# Nanobody mutations at the surface of a clan AA aspartic protease

The target is a clan AA aspartic protease from a Chloroflexota bacterium, or possibly one domain of it.

Target sequence: MDGVMSAIREPVVPLGLFGGTSVRFVDAVIDTAFTGWLTLPPEIVADMGLRSAGVRHGALADGREVAFDSYYVTVMLDGDPHRVIAQVAPPPALAGMELFDGYVICIEDSPGGAVTIRPS

Starting nanobody: QVQLQESGGGLVQAGGSLRLSCAASGSILSIDDMGWYRQAPGKQRELLASIFGDRRIDYADSVKDRFTISRDNAKNTVYLQINSLKPEDTAVYYCNSNVLLTLIDDEDYWGQGTQVTVSS

Predicted complex (target, then binder):
């Protein structure tokens, strides 16, 4: 699957999301400091009608363990559905390292540069 | 129609151990999330442990040194090993699962509960 480096040098990938009452495409920023699967803005969670996975723990960038409202969602990676738990957080949506387990991420670090995600 | 059935409860002396089991049956695409709760008389139901996929385990702080959750995907079964039992562990223990019925449809299911009674 393919993404692009934004004008502010964030690696952005479009994700197909399945769950609740809908199918949606969301641009997510790849964040190598985030060890979970996915964060989603509360508006997207509500609009999709995702089912709650309860409150679960995740790590902040400073290493603190924090509880997040969490929701079940299916993410399409390279045409394969992956069931994950998304944490609710302010925009932008973040794609974490757990989501890309078993994948190689290549980034051309310039605005408009290619971002590629392939099985390892 | 998915059903969850707990077993393995009973009367045990303080300091003892039990292994609780929860088996899922019915028409299911996959079981991604399974968890254990308990409710003592006059108290609210509390989350003890959950397992998402093969390795994403979360424990309540109150039990993390004594309880161990595990699963057998071939049997659609989750286990809770409860060690060093204390009278305050006396409760009805419930299995919960979020079950994927189709690619996008999921449901929460609860078992009937199994009684654990710890005598001093």
């Amino acid at each position: 699957m393919d993404g692009v480096m934004s004008a502010i040098r964030e690696p952005v990938v479009p994700l197909g999301l399945f769950g609740g009452t809908s199918v949606r495409f969301v641009d997510a920023v790849i964040d190598t400091a985030f060890t979970g699967w996915l964060t989603l803005p509360p508006e997207i969670v509500a609009d999709m009608g995702l089912r709650s996975a309860g409150v679960r723990h995740g790590a902040l960038a400073d290493g603190r363990e924090v509880a997040f409202d969490s929701y079940y969602v299916t993410v399409m990676l390279d045409g394969d559905p992956h069931r994950v738990i998304a944490q609710v957080a302010p925009p932008p949506a973040l794609a974490g390292m757990e989501l890309f387990d078993g994948y190689v991420i290549c980034i051309e670090d310039s605005p408009g540069g290619a971002v590629t995600i392939r099985p390892s | 129609q998915v059903q969850l059935q707990e077993s393995g409860g009973g009367l045990v002396q303080a300091g003892g151990s039990l292994r609780l089991s929860c088996a899922a049956s019915g028409s299911i695409l996959s079981i991604d999330d399974m968890g254990w709760y308990r409710q003592a008389p006059g108290k609210q139901r509390e989350l003890l442990a959950s397992i998402f996929g093969d390795r994403r385990i979360d424990y309540a702080d109150s039990v993390k040194d004594r309880f161990t959750i595990s699963r057998d995907n071939a049997k659609n079964t989750v286990y809770l090993q409860i060690n060093s039992l204390k009278p305050e562990d006396t409760a009805v223990y419930y299995c919960n699962s979020n079950v994927l019925l189709t690619l996008i449809d999921d449901e929460d299911y609860w078992g009937q509960g199994t009684q654990v009674t710890v005598s001093s």

The site consists mostly of strands, where the target's F18, Y72, V84 and I85 lie among R56, H57 and R83. Its loops supply W37, R51 and D101, and a helix supplies E98. Numbering is sequential along each chain and follows no antibody scheme. All structures and binding effects are computed and would need confirming by experiment.

## F52P and N98D

With F52P in CDR2 and N98D in CDR3, predicted affinity falls far below that of the starting design. Binder F52 lies against the target's W37, Y72, R83, V84 and I85, while binder N98 touches Y72 and hydrogen-bonds to R83. The variant cannot be placed reliably, and the two effects are not separable here.

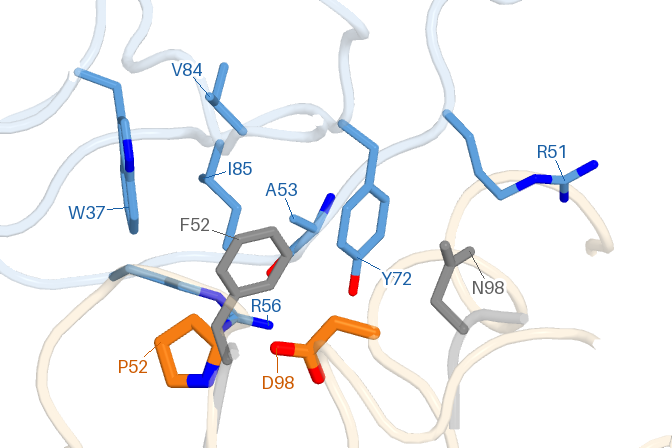
F52P and N98D overlaid on the earlier pose, with old side chains gray, new ones orange, and target residues including W37, Y72 and I85 blue. These views use one predicted model apiece and draw its polar contacts as dashes; only those that persist from model to model count as bonds in the text.

## D58G, L100V and D106E

Combining D58G in CDR2 with L100V and D106E in CDR3 gives a much poorer predicted binder. Originally, D58 hydrogen-bonds to target H57, L100 contacts target R83, and D106 forms salt bridges with target R51 and R83. Removing or resizing these side chains may spoil the fit, but the new pose is uncertain.

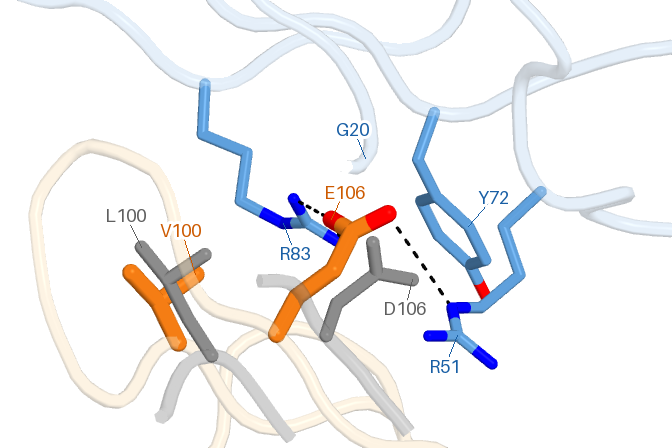
D106E and L100V with target R51, Y72 and R83.

## R55K and I104L

Predicted affinity rises with R55K in CDR2 and I104L in CDR3. Binder R55 has no stable partner, whereas lysine forms a salt bridge with target D101. Leucine keeps the contact with target F18 and also reaches target S22, perhaps because it branches farther from the backbone. Either mutation could be responsible, and both pass into the incumbent, the best design so far.

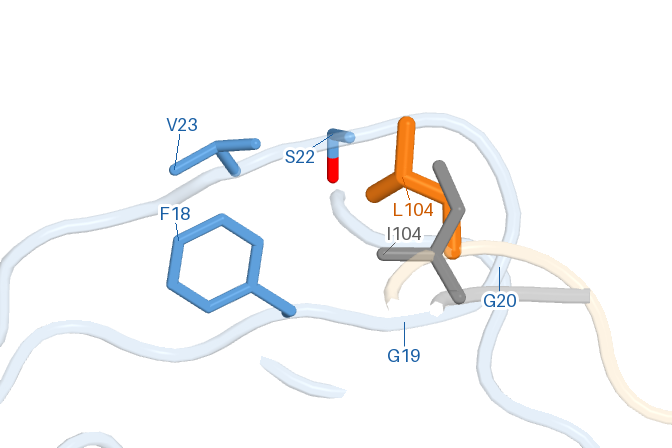
I104L with target F18, G20 and S22.

## D33E, L100E and L103E

The variant carrying D33E in CDR1 and L100E and L103E in CDR3 scores far below the incumbent. E33 keeps its polar bonds to target R56 and Y72 but no longer rests against Y72. E100 only grazes target R83, and E103 loses target F18 and P81, a nonpolar patch probably unsuited to a carboxylate. Binder S50 and D58 also lose contacts.

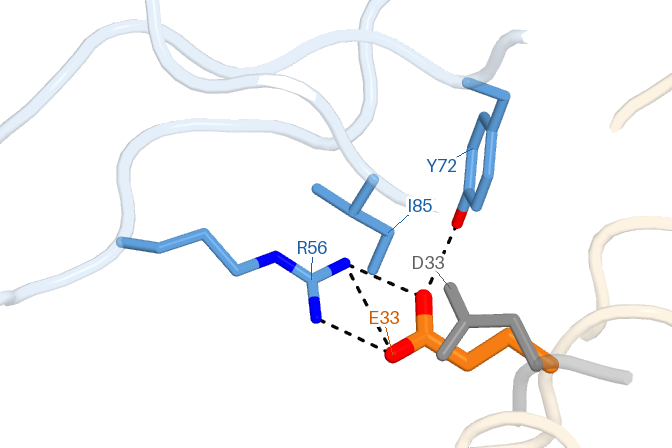
D33E with target R56, Y72 and I85.

## S50A and Y59L

With S50A and Y59L, both in CDR2, the nanobody ranks far lower. Alanine lacks the hydroxyl that bonds to target R56, and binder residue 59 loses its backbone hydrogen bond to target H57. Leucine has the same backbone groups as tyrosine, so that loss probably reflects the accompanying shift in pose.

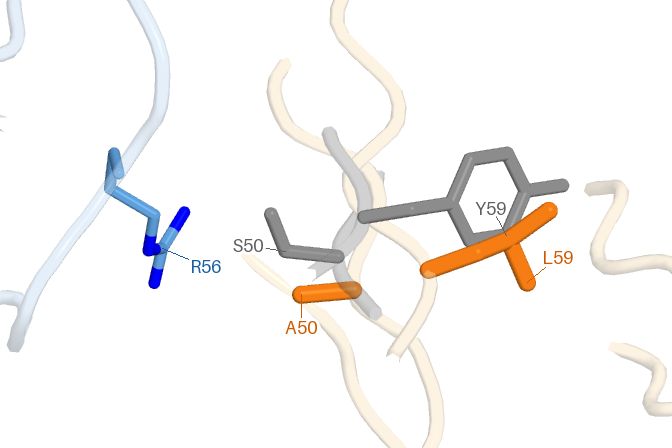
S50A and Y59L with target R56.

## K55D

Predicted affinity falls steeply with K55D alone. This CDR2 lysine pairs with target D101, and aspartate reverses its charge. Repulsion from the target's D101 and nearby E98 is a plausible cause, although no dependable pose is available to confirm it.

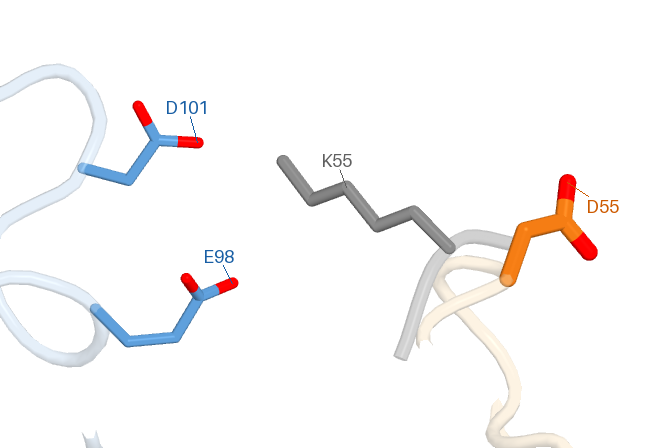
K55D overlaid on the earlier pose, with target E98 and D101.

## D32S, N98D and L104V

D32S in CDR1, together with N98D and L104V in CDR3, yields a far poorer predicted binder. In the incumbent, D32 and N98 make polar bonds to target R83, and L104 touches target F18 and S22. The mutations remove a charge, turn an amide into an acid and shorten a nonpolar side chain. With the pose unresolved, the cause remains open.

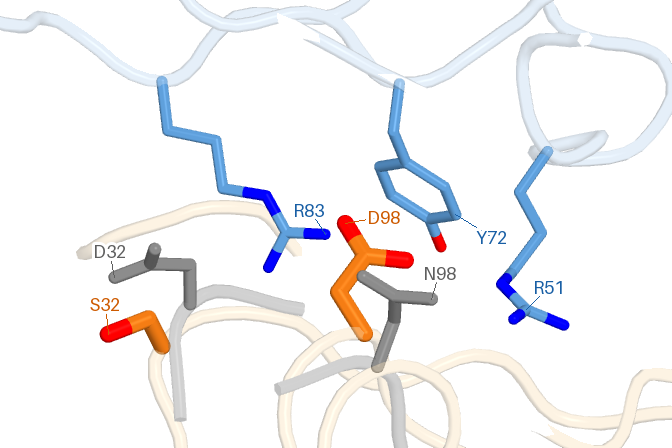
N98D and D32S overlaid on the earlier pose, with target R51, Y72 and R83.

## F52P

On its own, F52P scores far below the incumbent. No convincing complex emerges, so this CDR2 mutation would suffice to explain the earlier result with N98D. Proline probably cannot cover the target surface spanning W37, Y72 and I85 as a phenyl ring does, and it may also distort the backbone.

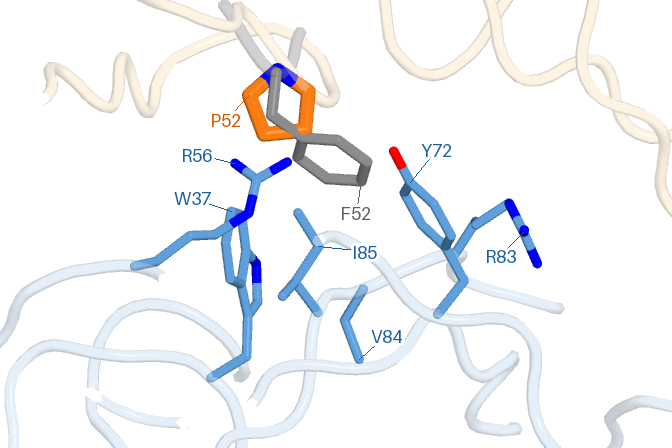
F52P with target W37, Y72, R83, V84 and I85.

## R56I and D106Y

A variant with R56I in CDR2 and D106Y in CDR3 ranks much lower. Isoleucine loses the contact with target W37. Tyrosine keeps the backbone hydrogen bond to target R51 and lies against the target's R51, Y72 and R83, but cannot form aspartate's salt bridges. Binder Y59 also releases target H57. The added packing, including binder K55 against target E98, apparently does not compensate.

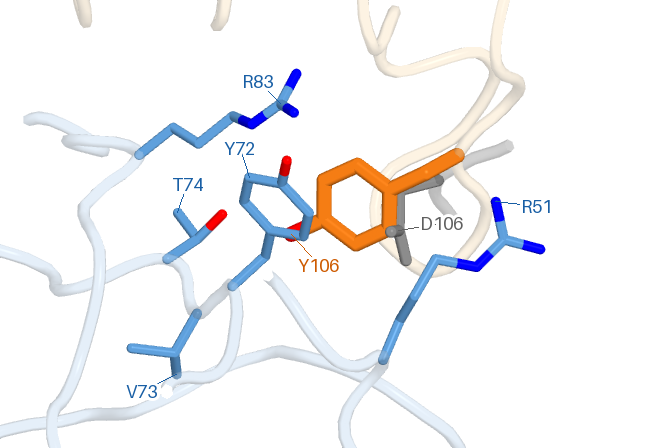
D106Y with target R51, Y72 and R83.

## S50I and L103F

When S50I in CDR2 accompanies L103F in CDR3, predicted affinity falls sharply. The serine hydrogen-bonds to target R56, and the leucine sits against target F18 and P81. Both replacements are larger, and isoleucine has no hydroxyl. Crowding or the missing bond could matter, but the variant's placement is too uncertain to tell.

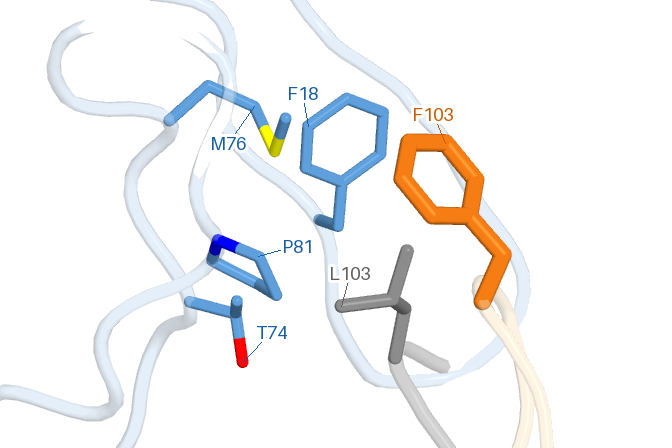
L103F with target F18, M76 and P81.

## D58T, L103F and D106S

D58T in CDR2 with L103F and D106S in CDR3 makes a much poorer predicted binder. The incumbent's D58 engages target R56 and H57, and its D106 pairs with target R51 and R83. The variant has no trustworthy pose. Removing acids from this basic surface is a possible cause, as is extra bulk beside target F18.

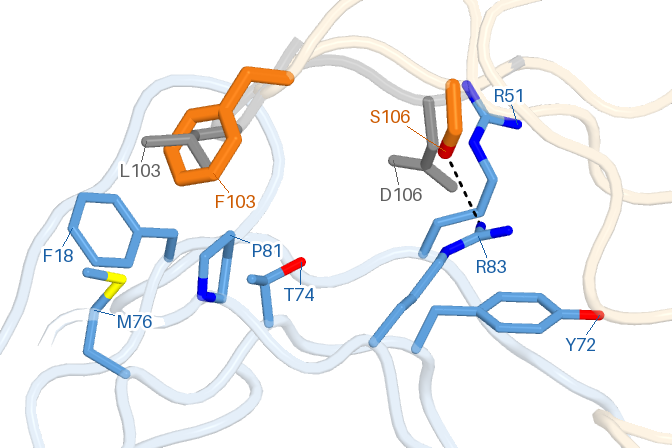
L103F and D106S with target F18, R51, P81 and R83.

## R56H

The single CDR2 mutation R56H scores above the incumbent and is carried forward. The incumbent's arginine contacts only target W37, whereas histidine also touches and hydrogen-bonds to target E98. Its compact polar ring seems to suit this aromatic and acidic pair. Farther away, binder L104 gains backbone hydrogen bonds with target G20 and T21, which may contribute.

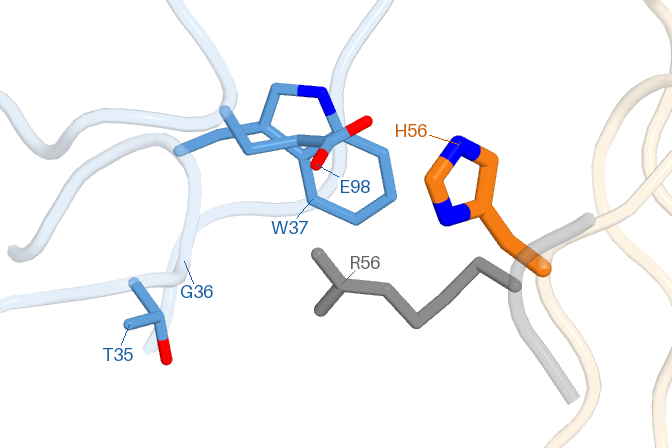
Binder R56H with target W37 and E98.

## D32N and D58T

With D32N in CDR1 and D58T in CDR2, the design ranks far lower. N32 still touches target R83 but loses the salt bridge. T58 disengages from target R56 and H57, and binder S50, Y59 and D61 lose their hydrogen bonds to that pair. Losing this network probably outweighs the salt bridges that binder K55 gains with target E98 and D101.

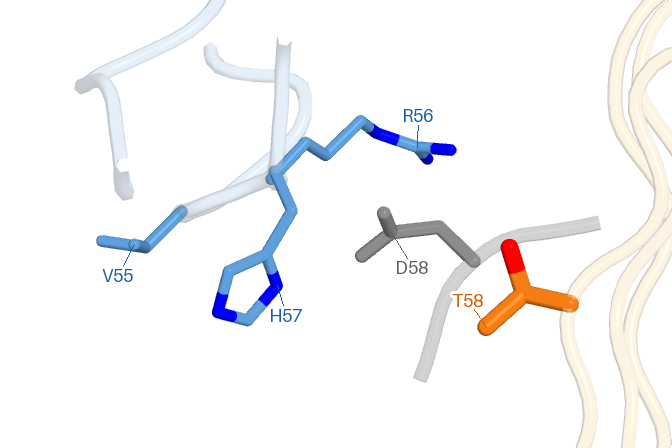
D58T with target V55, R56 and H57.

## D32N, L100Y and T102S

D32N in CDR1, joined by L100Y and T102S in CDR3, gives a better predicted binder and a new incumbent. Y100 takes over leucine's contact with target R83, where an aromatic ring may suit the arginine. Neither N32 nor S102 holds a lasting contact.

Elsewhere, binder F52, K55 and D106 gain contacts with target Y72, D101 and R83, respectively, while binder N98 and L104 lose backbone hydrogen bonds. No single mutation can be credited. Tolerance of D32N here does suggest that D58T drives the preceding result.

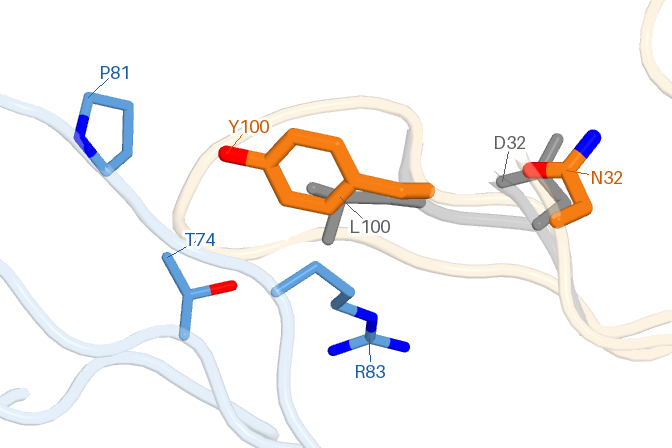
L100Y and D32N with target T74, P81 and R83.

## L103I and D106K

Predicted affinity falls a long way with the CDR3 mutations L103I and D106K. Lysine puts a positive charge where aspartate pairs with target R51 and R83, making repulsion likely. No reliable pose results, however, and isoleucine's different branching beside target F18 and P81 may also matter.

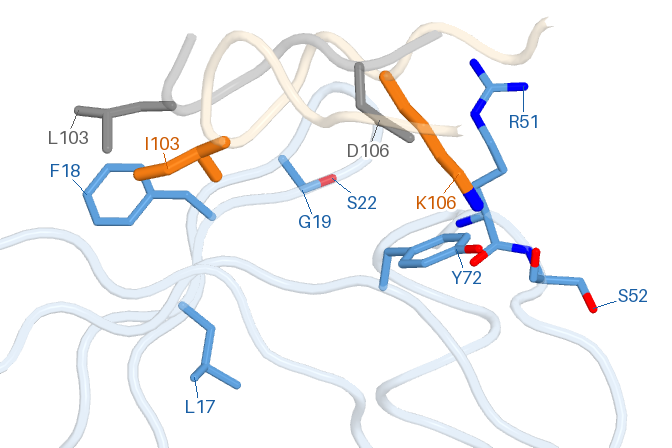
L103I and D106K overlaid on the earlier pose, with target F18, R51 and Y72.

## D33N

D33N in CDR1 scores far below the incumbent. Asparagine preserves the contacts with target Y72, but the salt bridge to target R56 becomes a hydrogen bond, and binder D58 loses its packing against target H57. Because the two side chains are nearly the same shape, charge appears to be what counts.

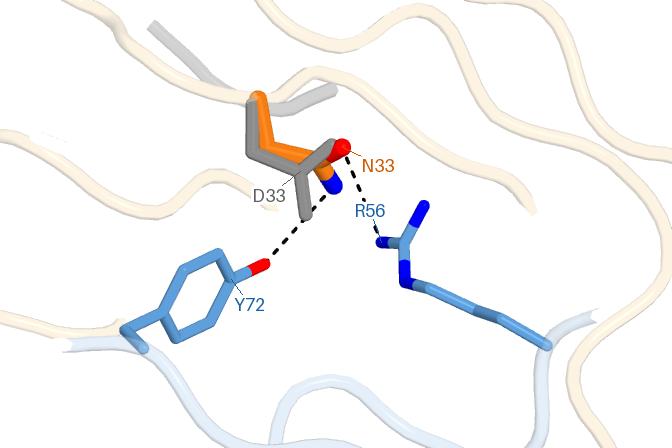
D33N with target R56 and Y72.

## The resulting nanobody

The best design carries D32N, R55K, R56H, L100Y, T102S and I104L. It ranks far higher than the starting nanobody, and its interface is predicted with moderate confidence.

Final sequence: QVQLQESGGGLVQAGGSLRLSCAASGSILSINDMGWYRQAPGKQRELLASIFGDKHIDYADSVKDRFTISRDNAKNTVYLQINSLKPEDTAVYYCNSNVYLSLLDDEDYWGQGTQVTVSS

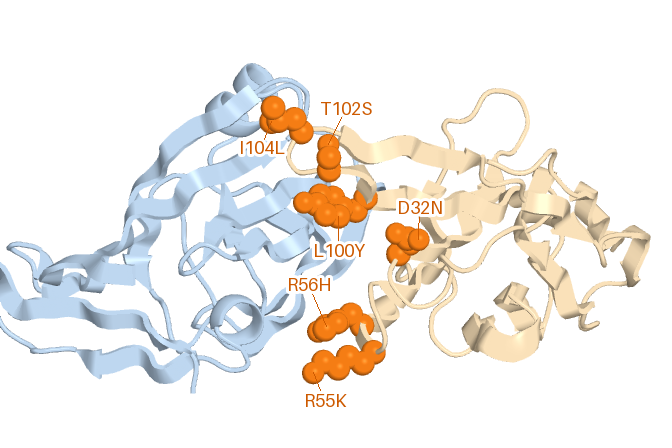
The final complex, with the target pale blue, the binder pale orange and the mutated side chains as orange spheres.

## What the target wants from a binder

The predictions favor an aromatic anchor surrounded by matched charges. Single mutations give the clearest evidence, supporting binder F52 against the target's W37, Y72 and I85, binder D33 opposite target R56, and binder H56 beside target W37 and E98. At binder position 55, near target D101, lysine is strongly preferred to aspartate.

Combined mutations give more tentative support to binder S50 and D58 at target R56 and H57, and to binder D106 at target R51 and R83. The favored design also places leucines 103 and 104 against target F18, and N98 and Y100 against target R83. The acid at binder position 32 appears dispensable.

On the binder, the predictions argue against proline at 52, an acid at 55 and neutralizing D33. Less directly, they disfavor acids at 100 and 103 and replacing S50, D58 or D106.